Q: The target is a NIPSNAP domain-containing protein from a Chloroflexota bacterium: MYRYRAYQQVIYGRFNEFLKAWQELSAISRKKGWPEPSVWTPTVGTANEAVVEVEFQNLAAFQSYSDAFQSDAEAMKLFRGTAEIVVQGSAHDEIVEQVTKPLA

The starting binder is a nanobody: QVQLQESGGGLVQAGGSLRLSCTTSGFTFSLYKMSWFRQAPGEEREFVGEIGRGFFIERYADSVKGRFTISRDNAKNTFYLQMNSLKTEDTAVYYCARALDSRADPYDLDEYDPWGQGTQVTVSS

The predicted pose of the binder on its target:
């Protein structure tokens, strides 16, 4: 099990716009049969940080999702619209694998 | 044998367009953030823009924002710089580079490896 996480700082006062954009992207994901993103904010942690997380069975599924998303004009327009409401240069990402599964 | 090779540079009149390509080999291209830099004569190498391994990281220097667009084709192990509305101050050698980490700081060039050999873009008035 893999998780992709994108971290960014949302410009103060713009969080509801960020959330709305990701709610629309989640709706596109459901329509397209893509994994749906979840959005996290710290209850304790870095102020104004948002984390977008998507879960995948394997890296090939991540690659397919990334390619499909980048080729979708509606999804890319919404995603690029978030660039105006996040602090430029604050973004980073990671892919993590769950390693606590039972040994065979 | 990790390699990056830029292509598509040339001479263009101001207001024109060019598309640069960076073809890669020797690594799993789709898992890396990729960046464009440029260097004018007598200047330090400066950040132009970047595209992340997924779809969630895309950033441009203020001087090129709205005119330049980065895209990637993971099936061809290639990413591109589409340059529109070119200005004489865009004249430089353009380099592609692989970021070692998604947190790579464009002011710390040691966080990028490898680099391409560069392609010259010259914008005439």
């Amino acid at each position: 099990m893999y998780r992709y996480r994108a971290y960014q700082q949302v410009i103060y006062g713009r969080f509801n716009e960020f959330l709305k954009a990701w709610q629309e992207l989640s709706a596109i994901s459901r329509k397209k049969g893509w994994p749906e993103p979840s959005v996290w904010t710290p209850t304790v942690g870095t102020a104004n940080e948002a984390v977008v997380e998507v879960e995948f069975q394997n890296l090939a599924a991540f690659q397919s999702y990334s390619d499909a998303f980048q080729s979708d004009a509606e999804a890319m327009k919404l995603f690029r619209g978030t660039a105006e409401i996040v602090v430029q240069g604050s973004a980073h990402d990671e892919i993590v694998e769950q390693v606590t599964k039972p040994l065979a | 044998q990790v390699q990056l090779q830029e292509s598509g540079g040339g001479l263009v009149q101001a207001g024109g367009s060019l598309r640069l390509s960076c073809t890669t080999s020797g690594f799993t291209f789709s898992l890396y953030k990729m960046s464009w830099f440029r260097q004018a004569p007598g200047e330090e190498r400066e950040f132009v823009g970047e595209i992340g391994r997924g779809f969630f990281i895309e950033r441009y220097a203020d001087s090129v924002k709205g005119r330049f667009t980065i895209s990637r084709d993971n099936a061809k192990n290639t990413f591109y710089l589409q340059m529109n509305s070119l200005k004489t101050e865009d004249t430089a050698v353009y380099y592609c580079a692989r970021a070692l980490d998604s947190r790579a700081d464009p002011y710390d060039l040691d966080e990028y490896d490898p680099w391409g050999q560069g392609t010259q873009v010259t914008v005439s008035s």

Where do they meet?

A: Mostly at the binder's CDR2 loop. Its Arg53 forms a salt bridge with target Asp93, Phe55 lies against a target helix, and Phe56 sits among target Tyr4, Ala6, Trp22 and Phe79. Binder Ile57 and CDR3 meet the target strand bearing His92 and Asp93. Numbering is sequential, with no antibody scheme. All structures, and all judgments that binding rises, falls or holds, are computed rather than measured.

Q: For the first step, is the predicted effect of Arg53Ala on affinity enhancing, neutral or detrimental?

A: Detrimental. Besides its salt bridge, the arginine hydrogen-bonds to the backbone of target Asp93 and rests against target Tyr4 and Ile95. Alanine lacks that charge and reach, which this version of the loop probably needs. The variant has no reliable modelled position on the target.

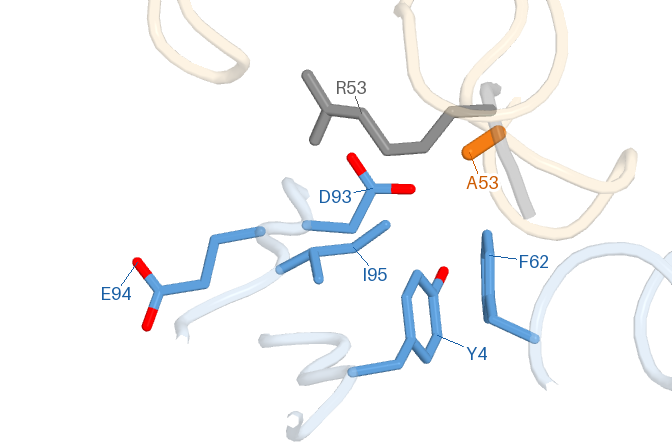
Arg53Ala near target Tyr4, Asp93 and Ile95, with the old side chain gray, the new one orange and target residues blue. Dashes in these pictures mark polar contacts in a single prediction; the text follows the consensus of the predictions, so the two can differ.

Q: Are Phe55Met, Glu58Tyr and Arg59Leu together predicted to help or hurt?

A: They hurt, in the model. They strip CDR2 of a ring lying on target Ser66, Phe69 and Gln70, a salt bridge to target Arg80, and an arginine touching target Gln88 and Gly89. The new arrangement is uncertain, and no single replacement can be blamed.

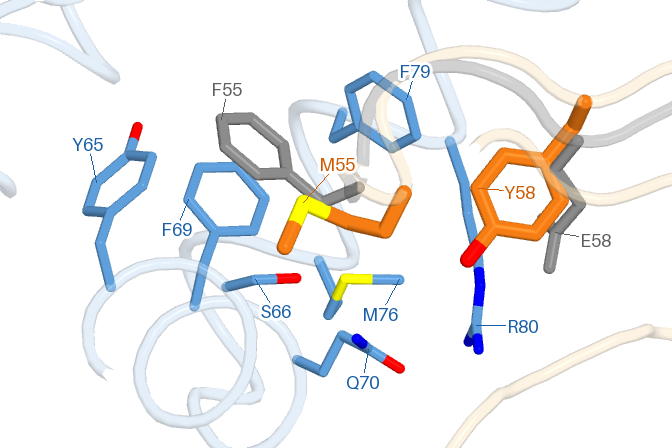
Phe55Met and Glu58Tyr beside target Phe69, Gln70 and Arg80.

Q: What does Gly54Lys do to predicted binding?

A: It is expected to weaken it greatly. This CDR2 glycine only grazes target Tyr4, Phe62, Ser66, Gln70 and Asp93. A long, charged side chain may crowd that space, though there is no trustworthy structure to show it.

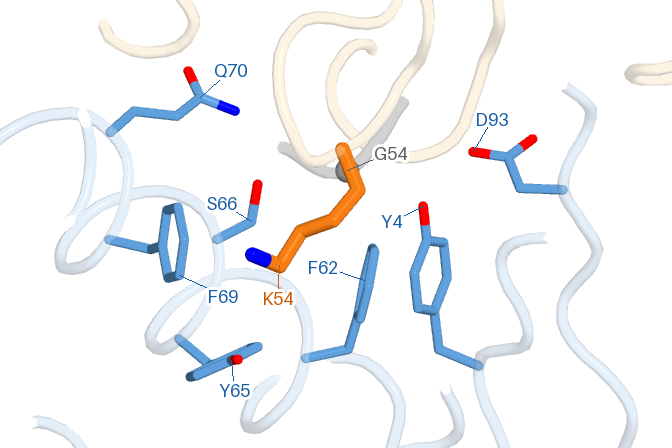
Gly54Lys among target Tyr4, Phe62, Ser66 and Asp93.

Q: Rank Thr28Pro with Gly54Ser against the running best, still the start. Which is predicted to bind more strongly?

A: The variant is predicted stronger and becomes the running best. Serine's small side chain hydrogen-bonds to target Tyr4 and nestles against that ring and target Phe62. Binder position 28, in CDR1, makes no steady contact before or after, so serine is the likelier contributor, though it isn't tested alone. Both replacements carry forward.

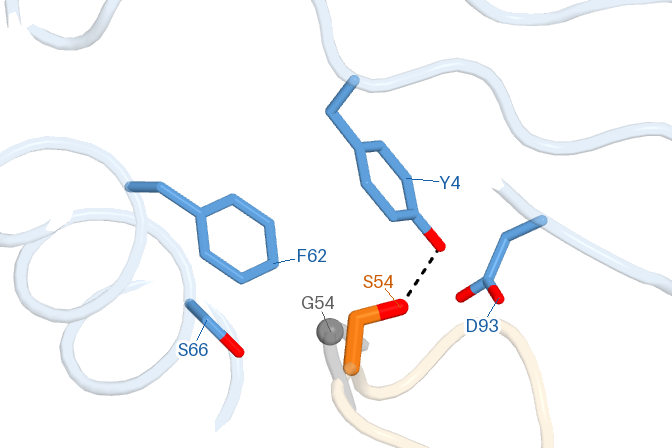
Gly54Ser next to target Tyr4 and Phe62.

Q: Would a variant with Ile57Leu and Arg59Tyr be expected to bind less well than the running best?

A: Yes, far less well by prediction. Binder Ile57 lies along target Ala91, His92 and Asp93, while Arg59 touches target Gly89. Leucine branches differently and may fit that strand poorly, or tyrosine may be awkward beside the target loop. The variant's placement is too uncertain to tell.

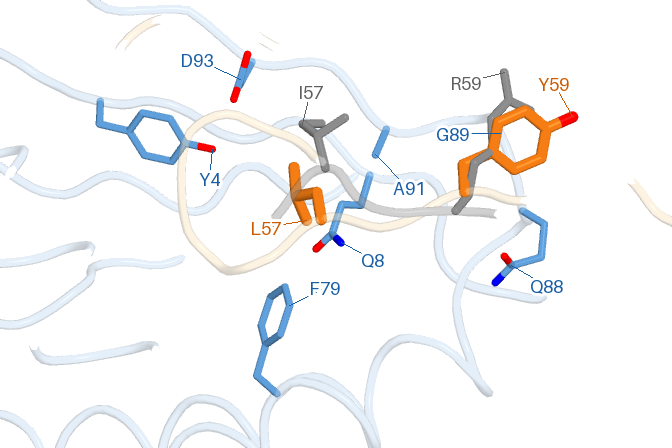
Ile57Leu and Arg59Tyr near target Gln88, Gly89, Ala91 and Asp93.

Q: Classify Arg53Ala now that the binder has Pro28 and Ser54: enhancing, neutral or detrimental?

A: Strongly detrimental to predicted affinity, and its placement is unresolved. Here the arginine touches target Phe62 as well as Tyr4, Ile95 and Asp93. Alanine's methyl group cannot keep the salt bridge and probably leaves much of that surface uncovered in this loop.

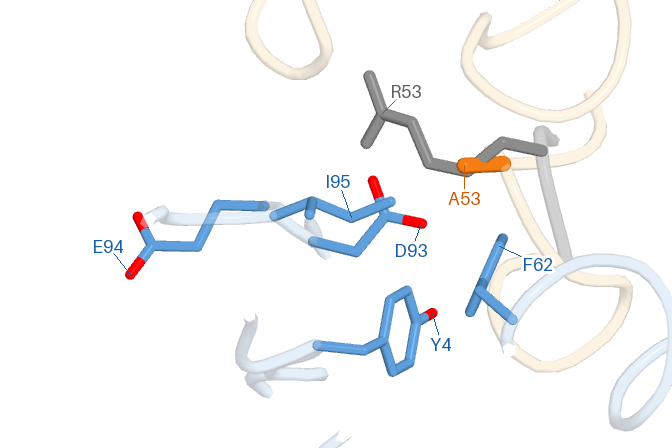
Arg53Ala beside target Tyr4, Phe62, Asp93 and Ile95.

Q: Does Phe55Tyr help or hurt?

A: It is predicted to hurt. The ring still meets target Tyr65, Phe69, Gln70 and Phe79, losing target Ser66 but adding a hydrogen bond to Tyr65. These contacts don't clearly explain the decline; perhaps the bond fails to repay the cost of taking a hydroxyl out of water.

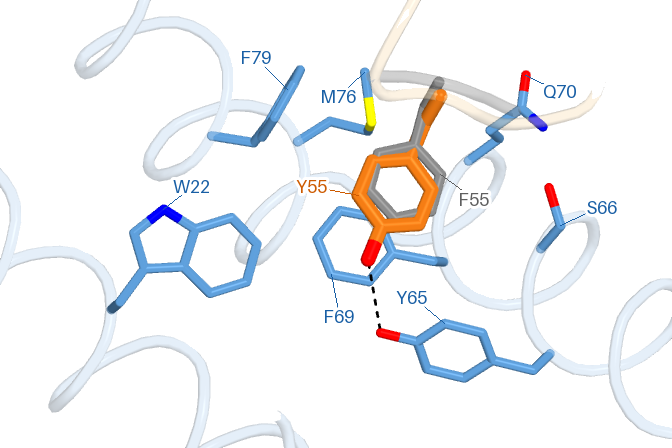
Phe55Tyr among target Tyr65, Ser66, Phe69, Gln70 and Phe79.

Q: What do Phe56Trp, Ser102Phe and Arg103Leu do to binding?

A: They weaken it sharply in the prediction, leaving no dependable bound structure. Binder Phe56 occupies a hydrophobic pocket of target Tyr4, Ala6, Trp22, Val52 and Phe79, where tryptophan may be too large. In CDR3, Ser102 hydrogen-bonds to target Asp93 and Arg103 to target His92, and both give way to nonpolar side chains. Any of the three could matter.

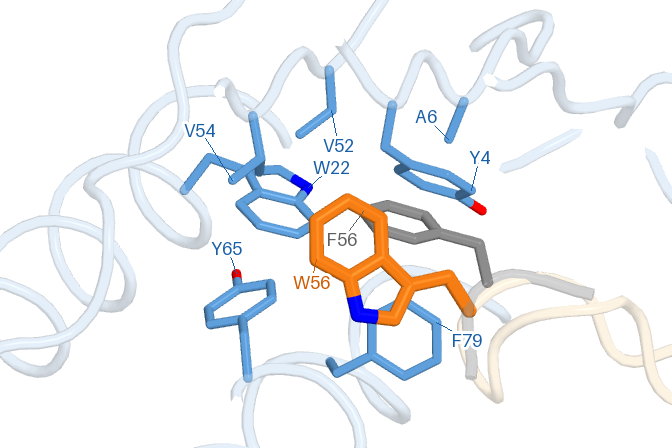
Phe56Trp among target Tyr4, Ala6, Trp22, Val52 and Phe79.

Q: Which binds more strongly, the running best or a variant with Leu31Met and Phe56Leu?

A: The running best, as modelled. In CDR1, Leu31 only brushes target Ile95, whereas methionine reaches target Phe62. Leucine at binder position 56 touches the same pocket residues as phenylalanine but may fill the space less well than a flat ring. Binder Arg53 also loses its hydrogen bond to the target Asp93 backbone, and new contacts with target Gln63 and Asp67 apparently don't compensate.

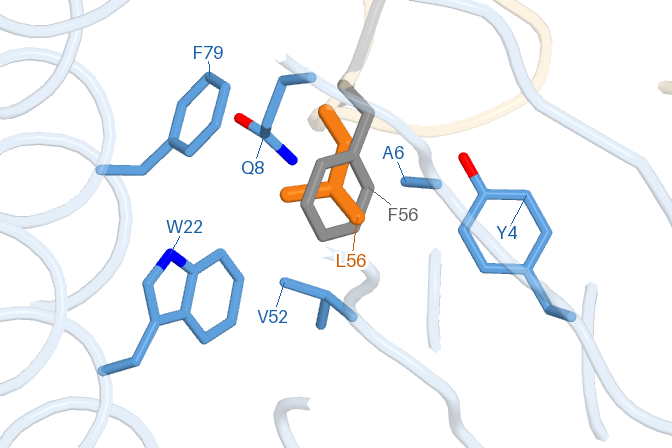
Phe56Leu near target Tyr4, Ala6, Trp22, Val52 and Phe79.

Q: Would Ser54Leu with Arg59Phe bind less well than the running best?

A: Yes, the computed drop is large. Leucine adds contact with target Tyr65 and Ser66 but gives up the hydrogen bond to target Tyr4, while phenylalanine touches target Gln88 as well as Gly89. The binder shifts, and its Arg53 comes away from target Tyr4, Phe62 and Ile95. Alongside the lysine result, this suggests that position 54 has little room for bulk.

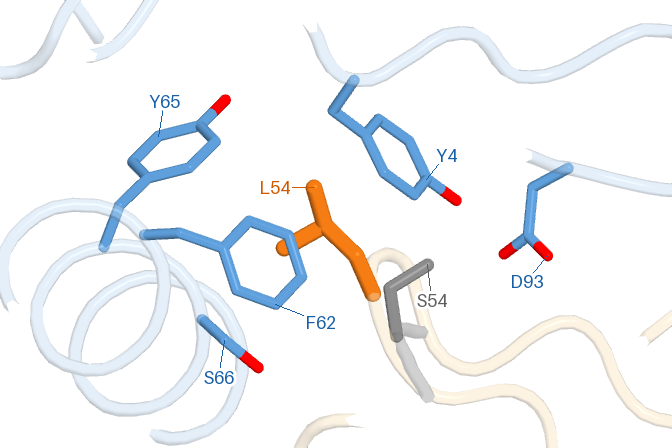
Ser54Leu beside target Tyr4, Phe62, Tyr65 and Ser66.

Q: Is the combination of Arg53Ala, Ser54Gly and Asp110Ser enhancing, neutral or detrimental?

A: Detrimental, by prediction. Binder Ala53 and Gly54 both hydrogen-bond to target Asp93 through their backbones, but the salt bridge, arginine's packing and serine's bond to target Tyr4 are gone. Binder Phe55 also leaves target Phe79, while Phe56 gains target Tyr65 and Phe69. The losses seem to outweigh the gains here. Position 110, in CDR3, has no lasting contact either way.

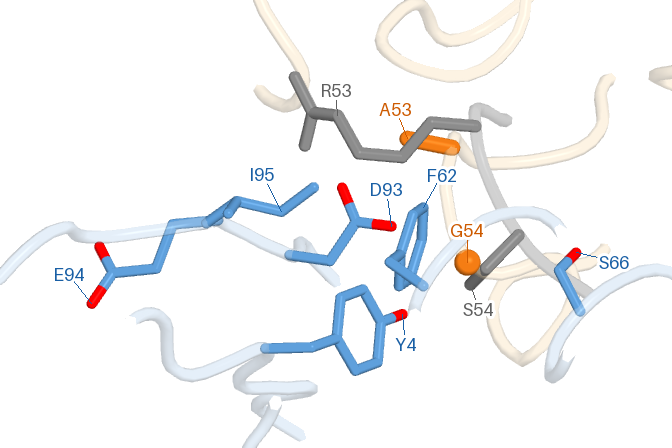
Arg53Ala and Ser54Gly near target Tyr4, Phe62, Asp93 and Ile95.

Q: Do Arg53Tyr and Ile57Phe help or hurt?

A: They hurt predicted binding badly. Both original side chains lie against the target strand around Asp93. Tyrosine cannot form arginine's salt bridge, and two rigid rings may be hard to seat there. That remains an inference, since the variant cannot be placed with confidence.

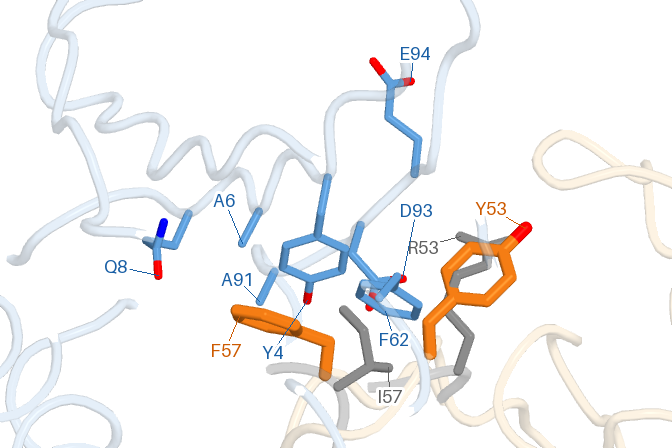
Arg53Tyr and Ile57Phe beside target Tyr4, Phe62, Ala91 and Asp93.

Q: What happens to binding with Phe55Leu and Phe56Val?

A: It is computed to weaken. Valine sits against target Asp93, outside the pocket that Phe56 fills, and leucine moves partway in, reaching target Tyr4 and Trp22. Binder Ser54 loses its bond to target Tyr4, and Ile57 leaves target Ala91 and His92. The loop appears to rearrange when both rings are removed.

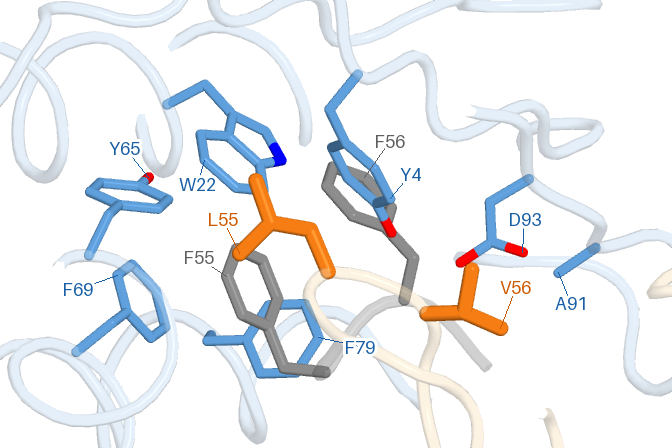
Phe55Leu and Phe56Val near target Tyr4, Trp22, Phe69 and Asp93, with the old binder laid onto the new pose.

Q: How does a variant with Leu31Phe, Ser54Thr and Phe56Ile rank against the running best?

A: The running best is predicted to bind more strongly. Binder Phe31 gains packing with target Leu59, Phe62 and Ile95, and threonine hydrogen-bonds to target Ser66 instead of Tyr4. But the binder shifts: Ile56 lies on target Ala91, His92 and Asp93, and Arg53 loses much of its packing. Like valine, isoleucine may anchor poorly in the pocket, though neither is tested alone.

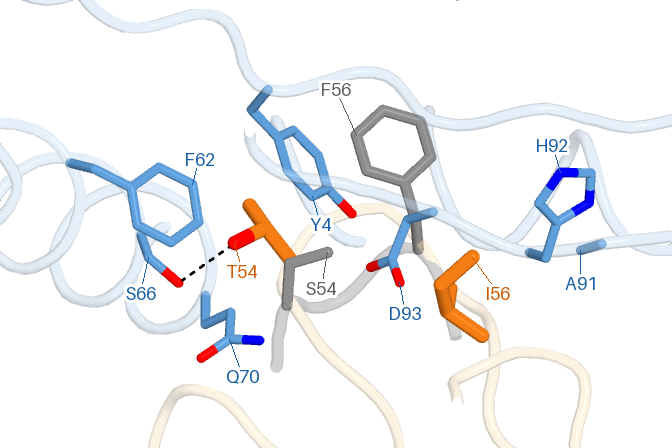
Phe56Ile and Ser54Thr near target Tyr4, Ser66, Ala91, His92 and Asp93.

Q: Would Arg59Leu with Arg103Ser bind less well than the running best?

A: Yes, much less well in the model, with no settled position on the target. Binder Arg59 touches only target Gly89, and Arg103 lies against and hydrogen-bonds to target His92. Such modest contacts don't readily explain so large a fall, though removing two positive charges could contribute.

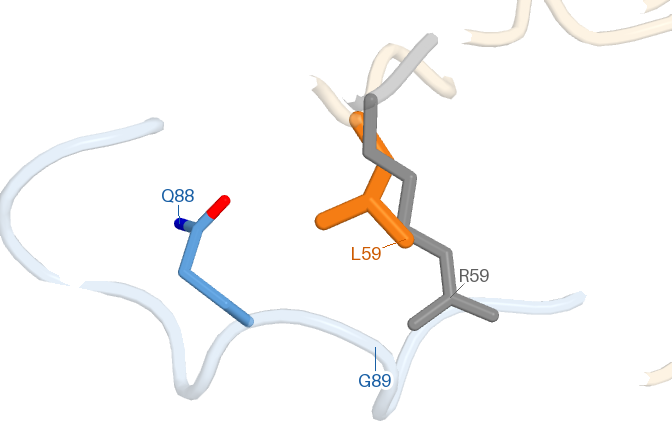
Arg59Leu next to target Gln88 and Gly89.

Q: Classify the step that pairs Phe55Val with Arg103Gln: enhancing, neutral or detrimental?

A: Detrimental to computed affinity. Valine keeps target Phe69, Gln70 and Phe79 and adds Met76, but loses Tyr65 and Ser66. Glutamine still touches target His92, without the hydrogen bond, and binder Arg53 loses its bond to the target Asp93 backbone. Gains at target Gln63 and Asp67 seem insufficient, and either replacement could be responsible.

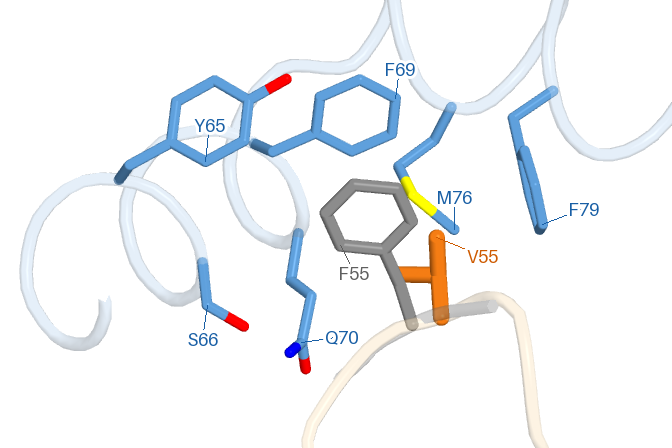
Phe55Val among target Phe69, Gln70, Met76 and Phe79.

Q: Do Ser30Val, Phe56Ile and Ile57Asn help or hurt?

A: They are predicted to hurt a great deal. Ser30, in CDR1, only skims target Gln63, so the likelier causes are losing the pocket's ring and putting polar asparagine where isoleucine covers target Ala91, His92 and Asp93. The modelled complex is too unreliable to confirm either.

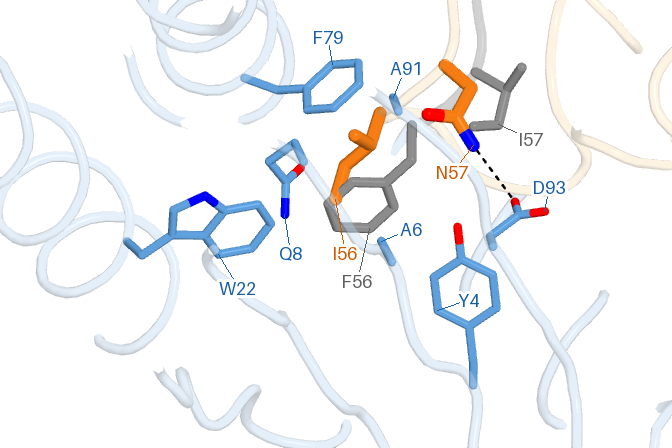
Phe56Ile and Ile57Asn near target Tyr4, Trp22, Ala91 and Asp93.

Q: What does Phe55Pro do to binding?

A: It strengthens predicted binding and carries forward into the new running best. Proline keeps target Ser66, Phe69 and Gln70, trading Tyr65 and Phe79 for Met76. Neighbouring binder Phe56 gains target Tyr65 and Phe69 while losing Val52. Proline restricts the backbone, so it may hold the loop in a turn that seats Phe56 well, something the other replacements at position 55 would not enforce.

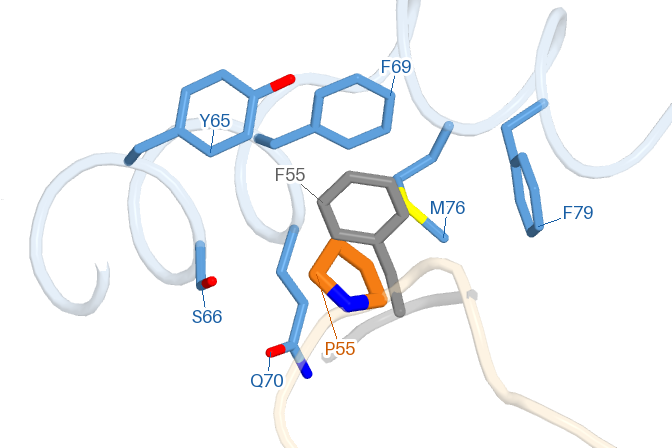
Phe55Pro beside target Ser66, Phe69, Gln70 and Met76.

Q: With Pro55 in place, rank Arg53Ala, Ser54Gly and Asp110Ser against the running best. Which binds more strongly?

A: The variant is predicted stronger, and all three replacements are kept. Backbone hydrogen bonds from binder Ala53 and Gly54 to target Asp93 again replace the side-chain contacts, and position 110 still makes no steady contact. This time binder Pro55 reaches target Tyr4 and the Phe56 backbone hydrogen-bonds to it, while Leu31 meets target Leu59. Pro55 gives up target Met76, and Phe56 target Phe79.

The same trio lowers predicted binding with Phe55, so its effect depends on proline. Perhaps small residues let the reshaped loop settle closer to the target.

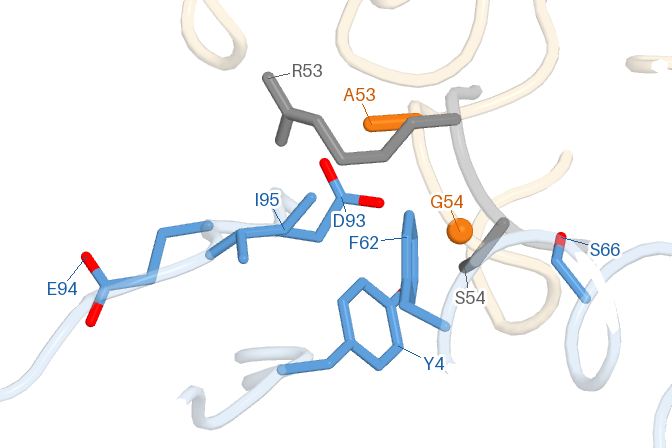
Arg53Ala and Ser54Gly beside target Tyr4, Phe62, Ser66 and Asp93.

Q: Which design ranks highest overall?

A: That last variant: QVQLQESGGGLVQAGGSLRLSCTTSGFPFSLYKMSWFRQAPGEEREFVGEIGAGPFIERYADSVKGRFTISRDNAKNTFYLQMNSLKTEDTAVYYCARALDSRADPYDLSEYDPWGQGTQVTVSS

It differs from the start by Thr28Pro, Arg53Ala, Phe55Pro and Asp110Ser, with position 54 back to glycine. It is predicted to bind far better than the start, and its interface is modelled confidently.

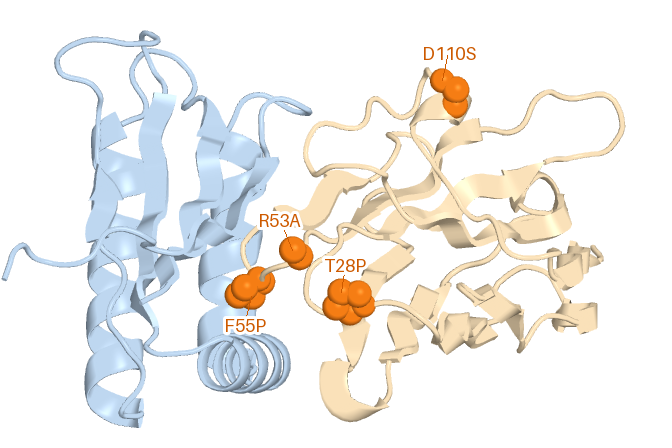
The whole final complex, with the target pale blue, the binder pale orange and side chains that differ from the start as orange spheres.

Q: What does this target want from a binder?

A: The predictions favor a compact CDR2 with proline at 55 and phenylalanine at 56, its ring among target Tyr4, Ala6, Trp22, Val52, Val54, Tyr65 and Phe69. Binder positions 53 and 54 depend on that loop. With Phe55, arginine and serine are preferred; with Pro55, the preferred combination has alanine and glycine offering their backbones to target Asp93.

Around that core, they favor keeping hydrophobic Ile57 on the target strand, acidic Glu58 opposite target Arg80, Arg59 by target Gly89, and polar Ser102 and Arg103 at target Asp93 and His92, although these positions are only changed in groups. Binder Ser30 and framework Asn74 add hydrogen bonds to target Gln63 and Asp67.

The predictions argue against bulky side chains at 54, replacing Phe56, and removing Arg53 while Phe55 remains.